Designing a helical minibinder against a putative bacterial mannose-6-phosphate isomerase

This site on a putative bacterial mannose-6-phosphate isomerase is mostly β-strand, with aromatic and aliphatic side chains lying beside polar and charged ones. A helical binder has to cover the greasy surface while leaving the polar groups with partners or water. Nothing here is measured in a lab: both the structures and the outcomes come from computational prediction.

Target sequence: MKSRLIKPWGYEEILECNENYTLKRIFMKTDHCCSLQFHIEKHETIYVLGGELKIAFGVYHDQLDDIYLHENGYFVIWNKLIHRMYGITDCLYLEASTSQLDDVVRLEDNYGRV

Starting binder sequence: DREEMRELARELLEILERIVEEAERGGYSESEVQDASAFAADLGYGLERYGLEDSPEYFRAQDIYIRLLRAIARIQRR

Predicted starting complex, target first:
Amino acid sequence: MKSRLIKPWGYEEILECNENYTLKRIFMKTDHCCSLQFHIEKHETIYVLGGELKIAFGVYHDQLDDIYLHENGYFVIWNKLIHRMYGITDCLYLEASTSQLDDVVRLEDNYGRV
Amino acid sequence: DREEMRELARELLEILERIVEEAERGGYSESEVQDASAFAADLGYGLERYGLEDSPEYFRAQDIYIRLLRAIARIQRR
């Protein structure tokens, strides 16, 4: 188990990381979001432990829809799906994924990380 | 084998195509549509592992996946 990795929008903790899969526990602050992004190969499942999470998603960055998840809600992210996580409330969720490093393509970042 | 994977994918896609069409008509619950979207994504992943990301089956799965997600969004807006 590792220490928390602090982000502008909250934090993440890596619970497992091996050659086959990664499991993270992620905290997203109310009214904060991660970058708008997609993955080259990474296949992910998101599972909400508590709070309300919004996922913006789409094929094109300017044509996004929203899905809302509450406790026990889940969502599988196809690697090429453009997506952004947004905290409707403070929320805690798991992210299980295949183990590709440096696999993210950031399209927009509200915190200057692009 | 890649050809066997494509044949399996076609069978699964026939089922998924009926599901997405019914979901677009409002025929399923949110959780049912969510489960189907996860299945479509997992099929896409399986096709990638067989080197089939340029196949018609892969693009059919991708189309179904995004349509299922949009159906979830429509359910939640009601």
């Amino acid at each position: 188990m590792k220490s928390r990795l602090i982000k502008p929008w909250g934090y993440e903790e890596i619970l497992e990381c091996n050659e086959n899969y990664t499991l993270k526990r992620i905290f997203m602050k109310t009214d904060h979001c991660c970058s708008l992004q997609f993955h080259i190969e990474k296949h992910e499942t998101i599972y909400v432990l508590g709070g309300e999470l919004k996922i913006a998603f789409g094929v094109y960055h300017d044509q996004l829809d929203d899905i809302y998840l509450h406790e026990n809600g889940y969502f599988v992210i196809w690697n090429k799906l453009i997506h952004r996580m947004y905290g409707i409330t403070d929320c805690l969720y798991l992210e299980a994924s295949t183990s590709q490093l440096d696999d993210v393509v950031r399209l927009e970042d509200n915190y200057g990380r692009v | 084998d890649r050809e066997e994977m494509r044949e399996l994918a076609r069978e699964l896609l026939e089922i998924l195509e009926r599901i997405v069409e019914e979901a677009e008509r409002g025929g399923y619950s949110e959780s049912e549509v969510q489960d189907a979207s996860a299945f479509a994504a997992d099929l896409g992943y399986g096709l990638e592992r067989y080197g089939l990301e340029d196949s018609p089956e892969y693009f059919r799965a991708q189309d179904i996946y995004i349509r299922l997600l949009r159906a979830i969004a429509r359910i939640q807006r009601r």

The 78-residue binder meets the target with its second and third helices. All replacements are in the binder, and each round is compared with the current lead, initially the starting design.

Round 1 makes I66V and L69K on helix 3. Taken together, they appear to disfavor predicted binding strongly. Binder L69 lies against target F57, I67, F75 and L81; lysine keeps only the phenylalanines, and V66 merely grazes F57 and V59. Helix 2 also loses contacts with target Y74. A charge in this hydrophobic patch is a plausible cause, though the shorter valine may contribute.

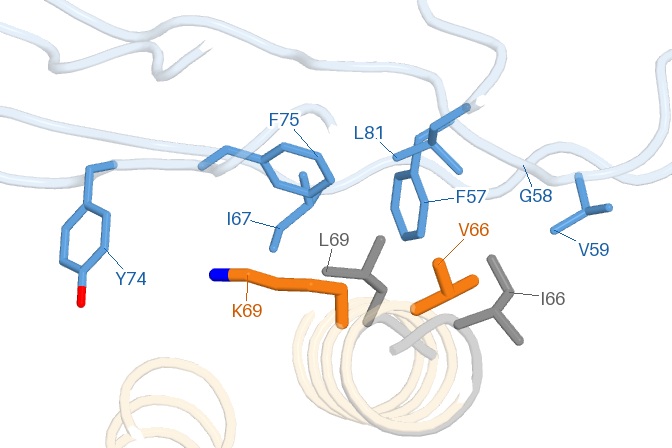
L69K and I66V near target F57, V59, I67, F75 and L81, with old side chains gray, new ones orange and target residues blue. Here and below, any dashes link polar atoms that lie close in one sampled model; the text counts only contacts that most of the models share.

Round 2 tries Q62R and L69V, and predicted affinity is higher. Arginine keeps glutamine's contact with target W78 and adds hydrogen bonds to target N79, including its backbone. Valine touches only target F57 and F75, but remains nonpolar. Arginine's longer reach may explain the gain. This variant becomes the current lead.

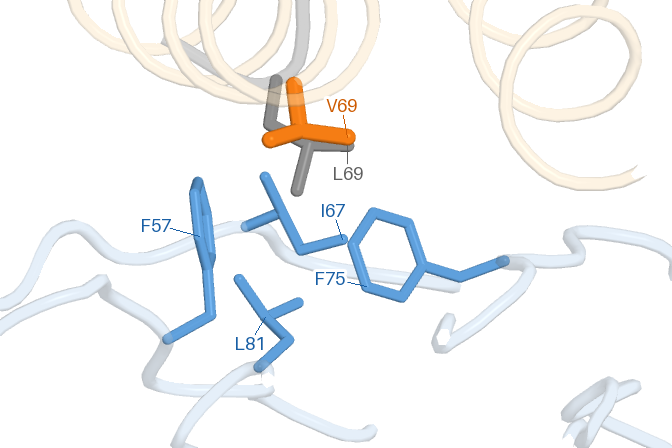
L69V with target F57, I67, F75 and L81.

Round 3 introduces Q76A and R77T, which are predicted to make a looser binder. Binder Q76 rests against target I67 and Y68 and hydrogen-bonds to the Y68 backbone, whereas alanine hardly reaches Y68. Threonine gives up the salt bridge from binder R77 to target D65. Either loss could weaken this end of helix 3.

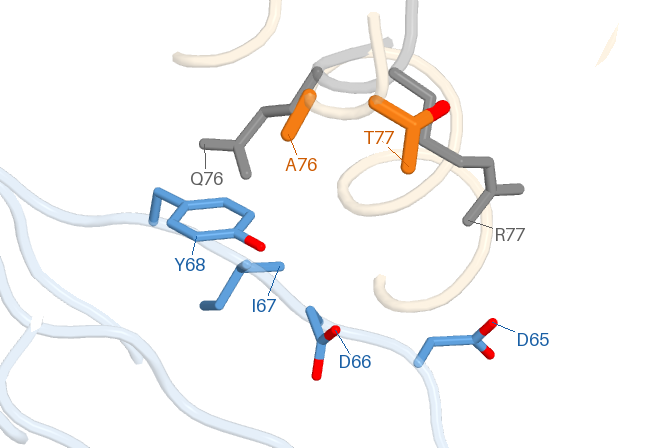
Q76A and R77T with target D65, I67 and Y68.

In round 4, with D42I and R70E, predicted binding stays about level. Isoleucine drops the hydrogen bond from binder D42 to target H43, but binder E48 picks up that histidine. Position 70 only brushes the target before and after, which may be why reversing its charge is tolerated. The lead is unchanged.

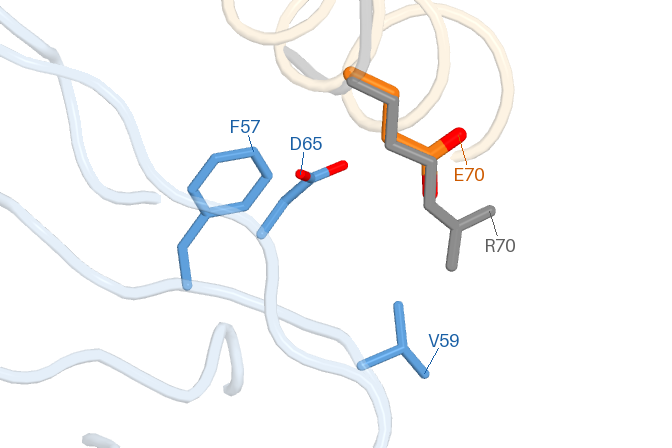
R70E with target F57, V59 and D65.

Round 5 combines D35T, A41G and R70Q, and the computed verdict is a large loss. Threonine loses aspartate's hydrogen bond to target Y74. Glycine removes the methyl group nestled against target V76 and W78, and generally destabilizes helices. Position 70 stays peripheral, so the helix 2 replacements are the likelier causes.

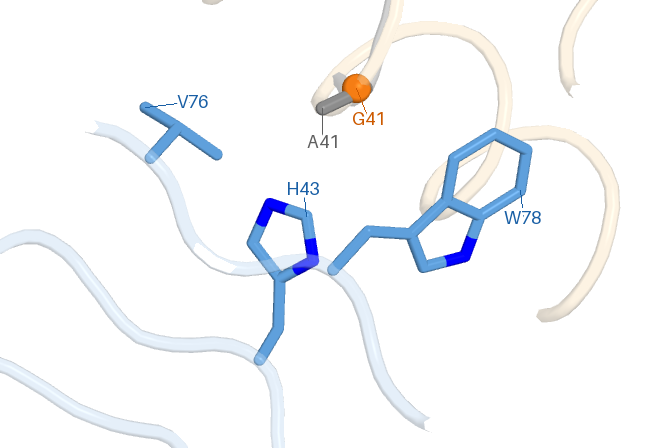
A41G with target H43, V76 and W78.

Round 6 brings E30D, D42E and A61K, which together appear to disfavor predicted binding sharply. The model cannot place this binder reliably, so there are no new contacts to interpret. Binder A61 sits against target W78, where lysine might not fit, but that is conjecture.

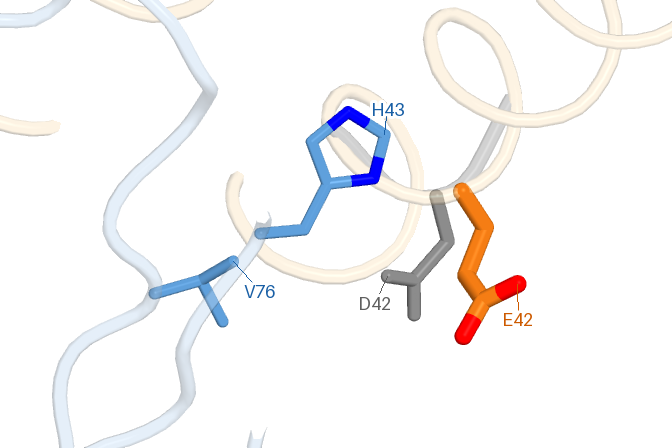
D42E with target H43 and V76.

Round 7 tests D1G, Q34V and D42H, and modelled affinity rises. Position 1 has no lasting target contact. Valine still lies against target Y74, without glutamine's hydrogen bond to its backbone, and H42 only skims target V76. Binder E48 now touches and hydrogen-bonds to target H43, and binder Y58 regains a hydrogen bond to target W78. Similar bonds appear in round 4 without benefit, so the contacts do not fully explain the gain. All three replacements enter the current lead.

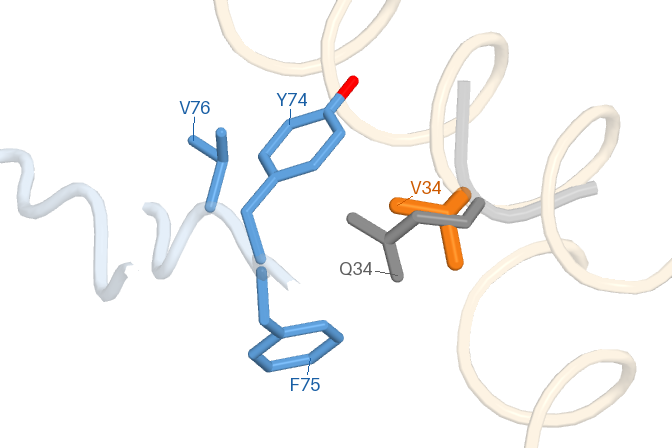
Q34V with target Y74, F75 and V76.

Round 8 makes E48N and I72V, and the expected result is a looser binder. Binder E48 hydrogen-bonds to target H43, W78 and N79, while the shorter, neutral asparagine holds none of them. Valine at 72 keeps target I67 but loses F75. Lost reach could matter at either position.

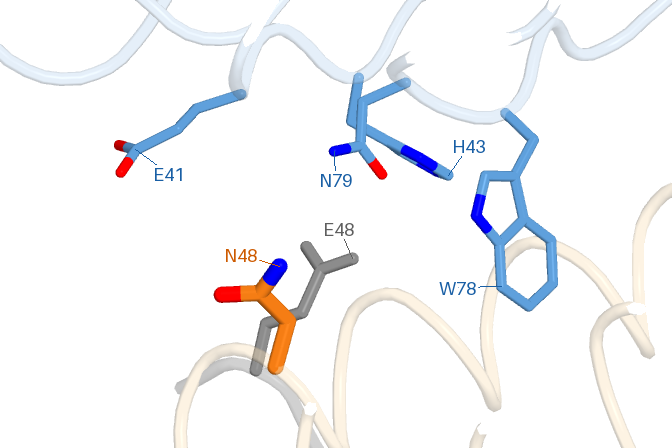
E48N with target E41, H43, W78 and N79.

With A38S and E48K in round 9, predicted binding goes down. Serine keeps alanine's contacts with target Y74 and V76, although it puts a hydroxyl against largely nonpolar surface. Lysine forms a salt bridge with target E41 but abandons glutamate's hydrogen bonds, probably a poor exchange, since it cannot act as an acceptor.

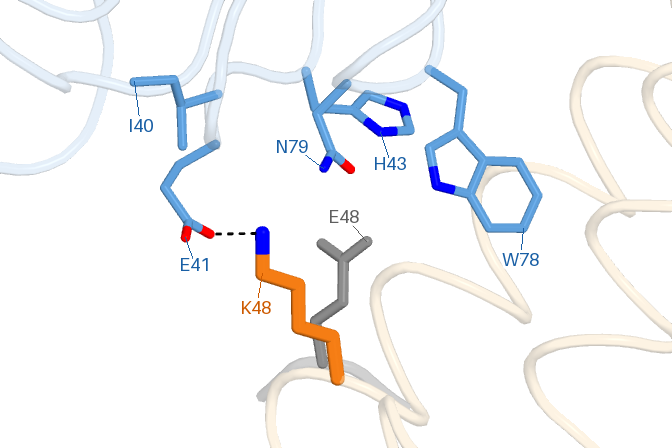
E48K with target E41, H43, W78 and N79.

Round 10 restores two starting residues through R62Q and V69L. The computed verdict is a loss. Glutamine stays against target W78 but lacks the hydrogen bond to the N79 backbone. Leucine reaches target L81, while binder I72 loses target F75 and binder A73 loses target F57 and D65. This agrees with round 2, again without separating the two positions.

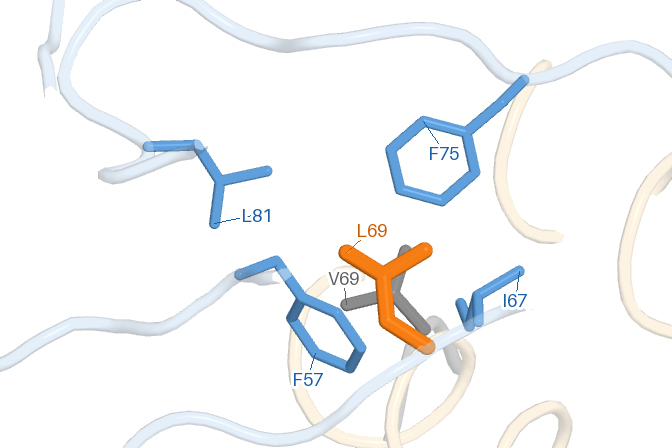
V69L with target F57, I67, F75 and L81.

Round 11 pairs Y45H with Y65I, which appear to weaken predicted binding greatly. Histidine retains target H43 but loses T98. Binder Y65 hydrogen-bonds to the backbone of target V76 and W78 and lies against W78 and L81; isoleucine has no hydroxyl and keeps only the W78 side-chain contact. Tyrosine's combination of a broad ring and a polar tip probably matters at one or both positions.

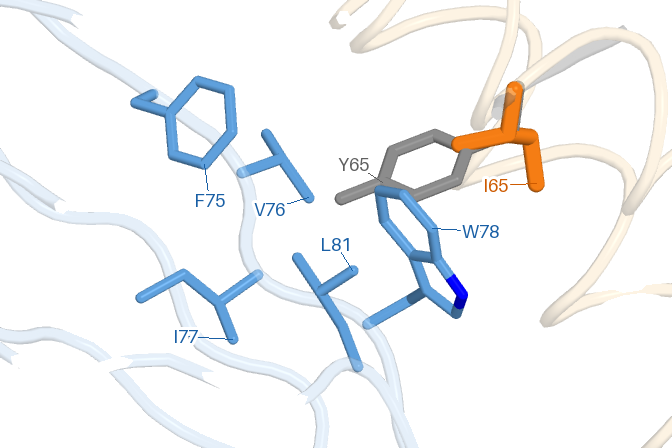
Y65I with target V76, W78 and L81.

Round 12 tries R62V and A73L, and predicted affinity is far lower. Valine touches target W78 but cannot hydrogen-bond to N79. Leucine extends beyond alanine's contacts with target F57 and D65 to reach D66 and I67, while binder I72 loses target F75. The added bulk may wedge helix 3 away despite touching more residues.

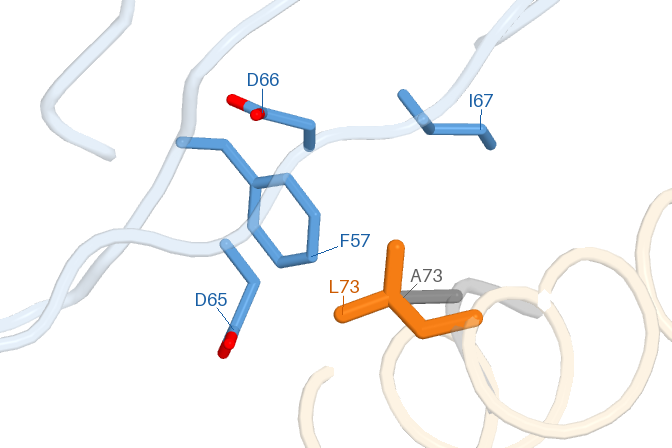
A73L with target F57, D65, D66 and I67.

In round 13, R62S and V69L are expected to loosen binding. Serine, like glutamine, contacts target W78 without bonding to the N79 backbone. Leucine again gains target L81 as binder I72 loses target F75. A short polar residue at 62 seems not to replace arginine, at least alongside L69.

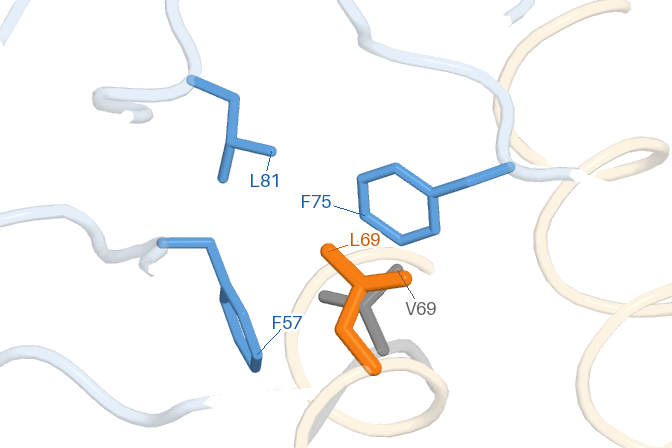
V69L with target F57, F75 and L81.

Round 14 makes R62K, I72V and Q76F, and modelled binding drops. Lysine preserves the charge and the contact with target W78, but not the bond to N79. Valine loses target F75, and phenylalanine finds no stable contact where glutamine held target I67 and Y68. The salt bridge to target D65 shifts from binder R77 to R74. Any of the replacements could be responsible.

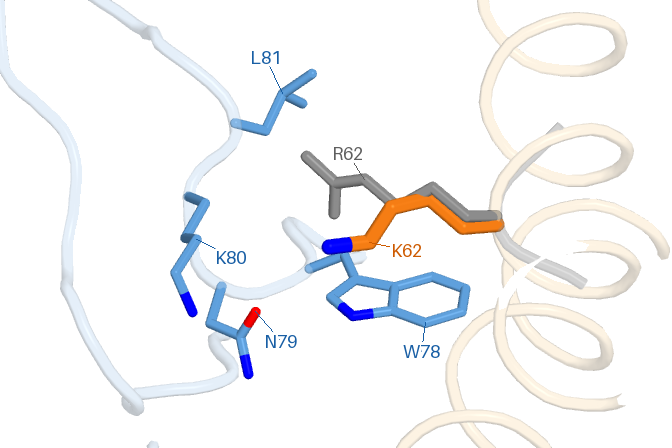
R62K with target W78, N79, K80 and L81.

For E48D, R62L and R77I in round 15, the computed verdict is a loss. Aspartate has glutamate's charge but is apparently too short for its hydrogen bonds, only grazing target N79. Leucine keeps target W78 without the N79 bond, and isoleucine forfeits the salt bridge to target D65. The blame cannot be divided among them.

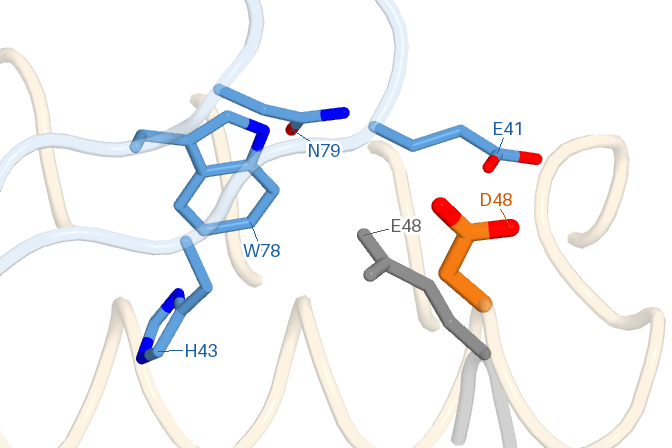
E48D with target E41, H43, W78 and N79.

Round 16 combines V20A and V69L, which appear roughly neutral for predicted binding. Position 20, on helix 1, makes no lasting target contact. Leucine adds target L81 at the expense of contacts from binder I72 and A73, much as before, but this time binder R62 is present. Unless V20A hides a cost, leucine and valine are about equivalent at 69, which points to position 62 as the main factor in rounds 2, 10 and 13. The lead is unchanged.

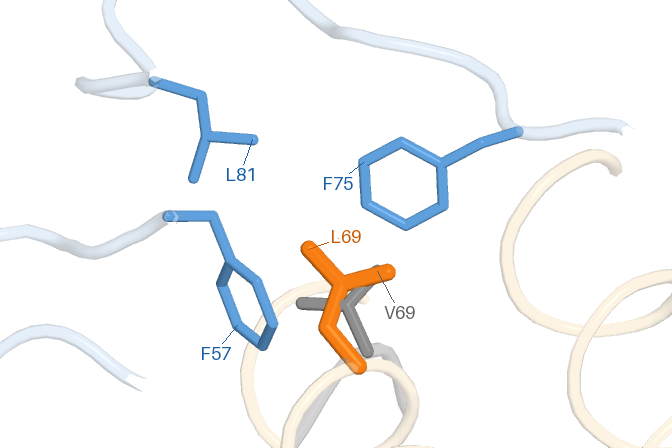
V69L with target F57, F75 and L81.

The best design overall is the round 7 lead, carrying D1G, Q34V, D42H, Q62R and L69V. Its interface is confidently modelled, and it is predicted to bind better than the starting design.

Final binder sequence: GREEMRELARELLEILERIVEEAERGGYSESEVVDASAFAAHLGYGLERYGLEDSPEYFRARDIYIRLVRAIARIQRR

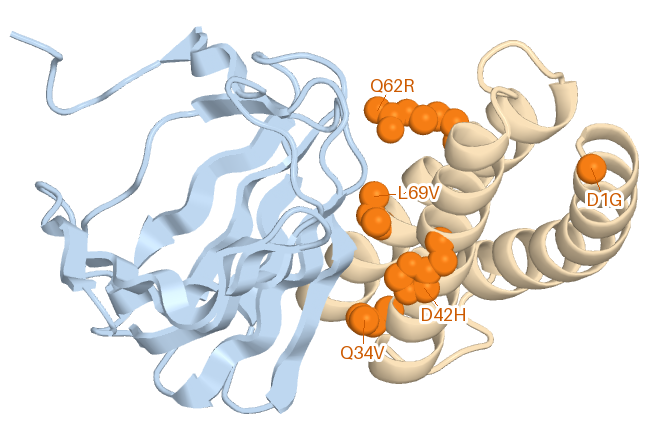
The whole final complex, with the target pale blue, the binder pale orange and side chains that differ from the start as orange spheres.

The predictions favor a binder that surrounds target W78 and satisfies the polar groups nearby, though every round changes several residues, so individual preferences are inferences. On the binder, that means arginine at 62 for the target's N79 backbone, glutamate at 48 for its H43, W78 and N79, and tyrosines at 45 and 65, with binder Y58 also against the tryptophan. The target patch of F57, I67 and F75 suits valine or leucine at binder position 69 and isoleucine at 72. Alanine fits the close approaches at binder positions 38, 41, 61 and 73, while binder D35, Q76 and R77 supply polar contacts at the edges. Binder positions 42 and 70 seem more permissive. The predictions argue against charge at 69, bulk at 61 or 73, glycine at 41, and shorter side chains at 48 or 62, even those that keep the charge.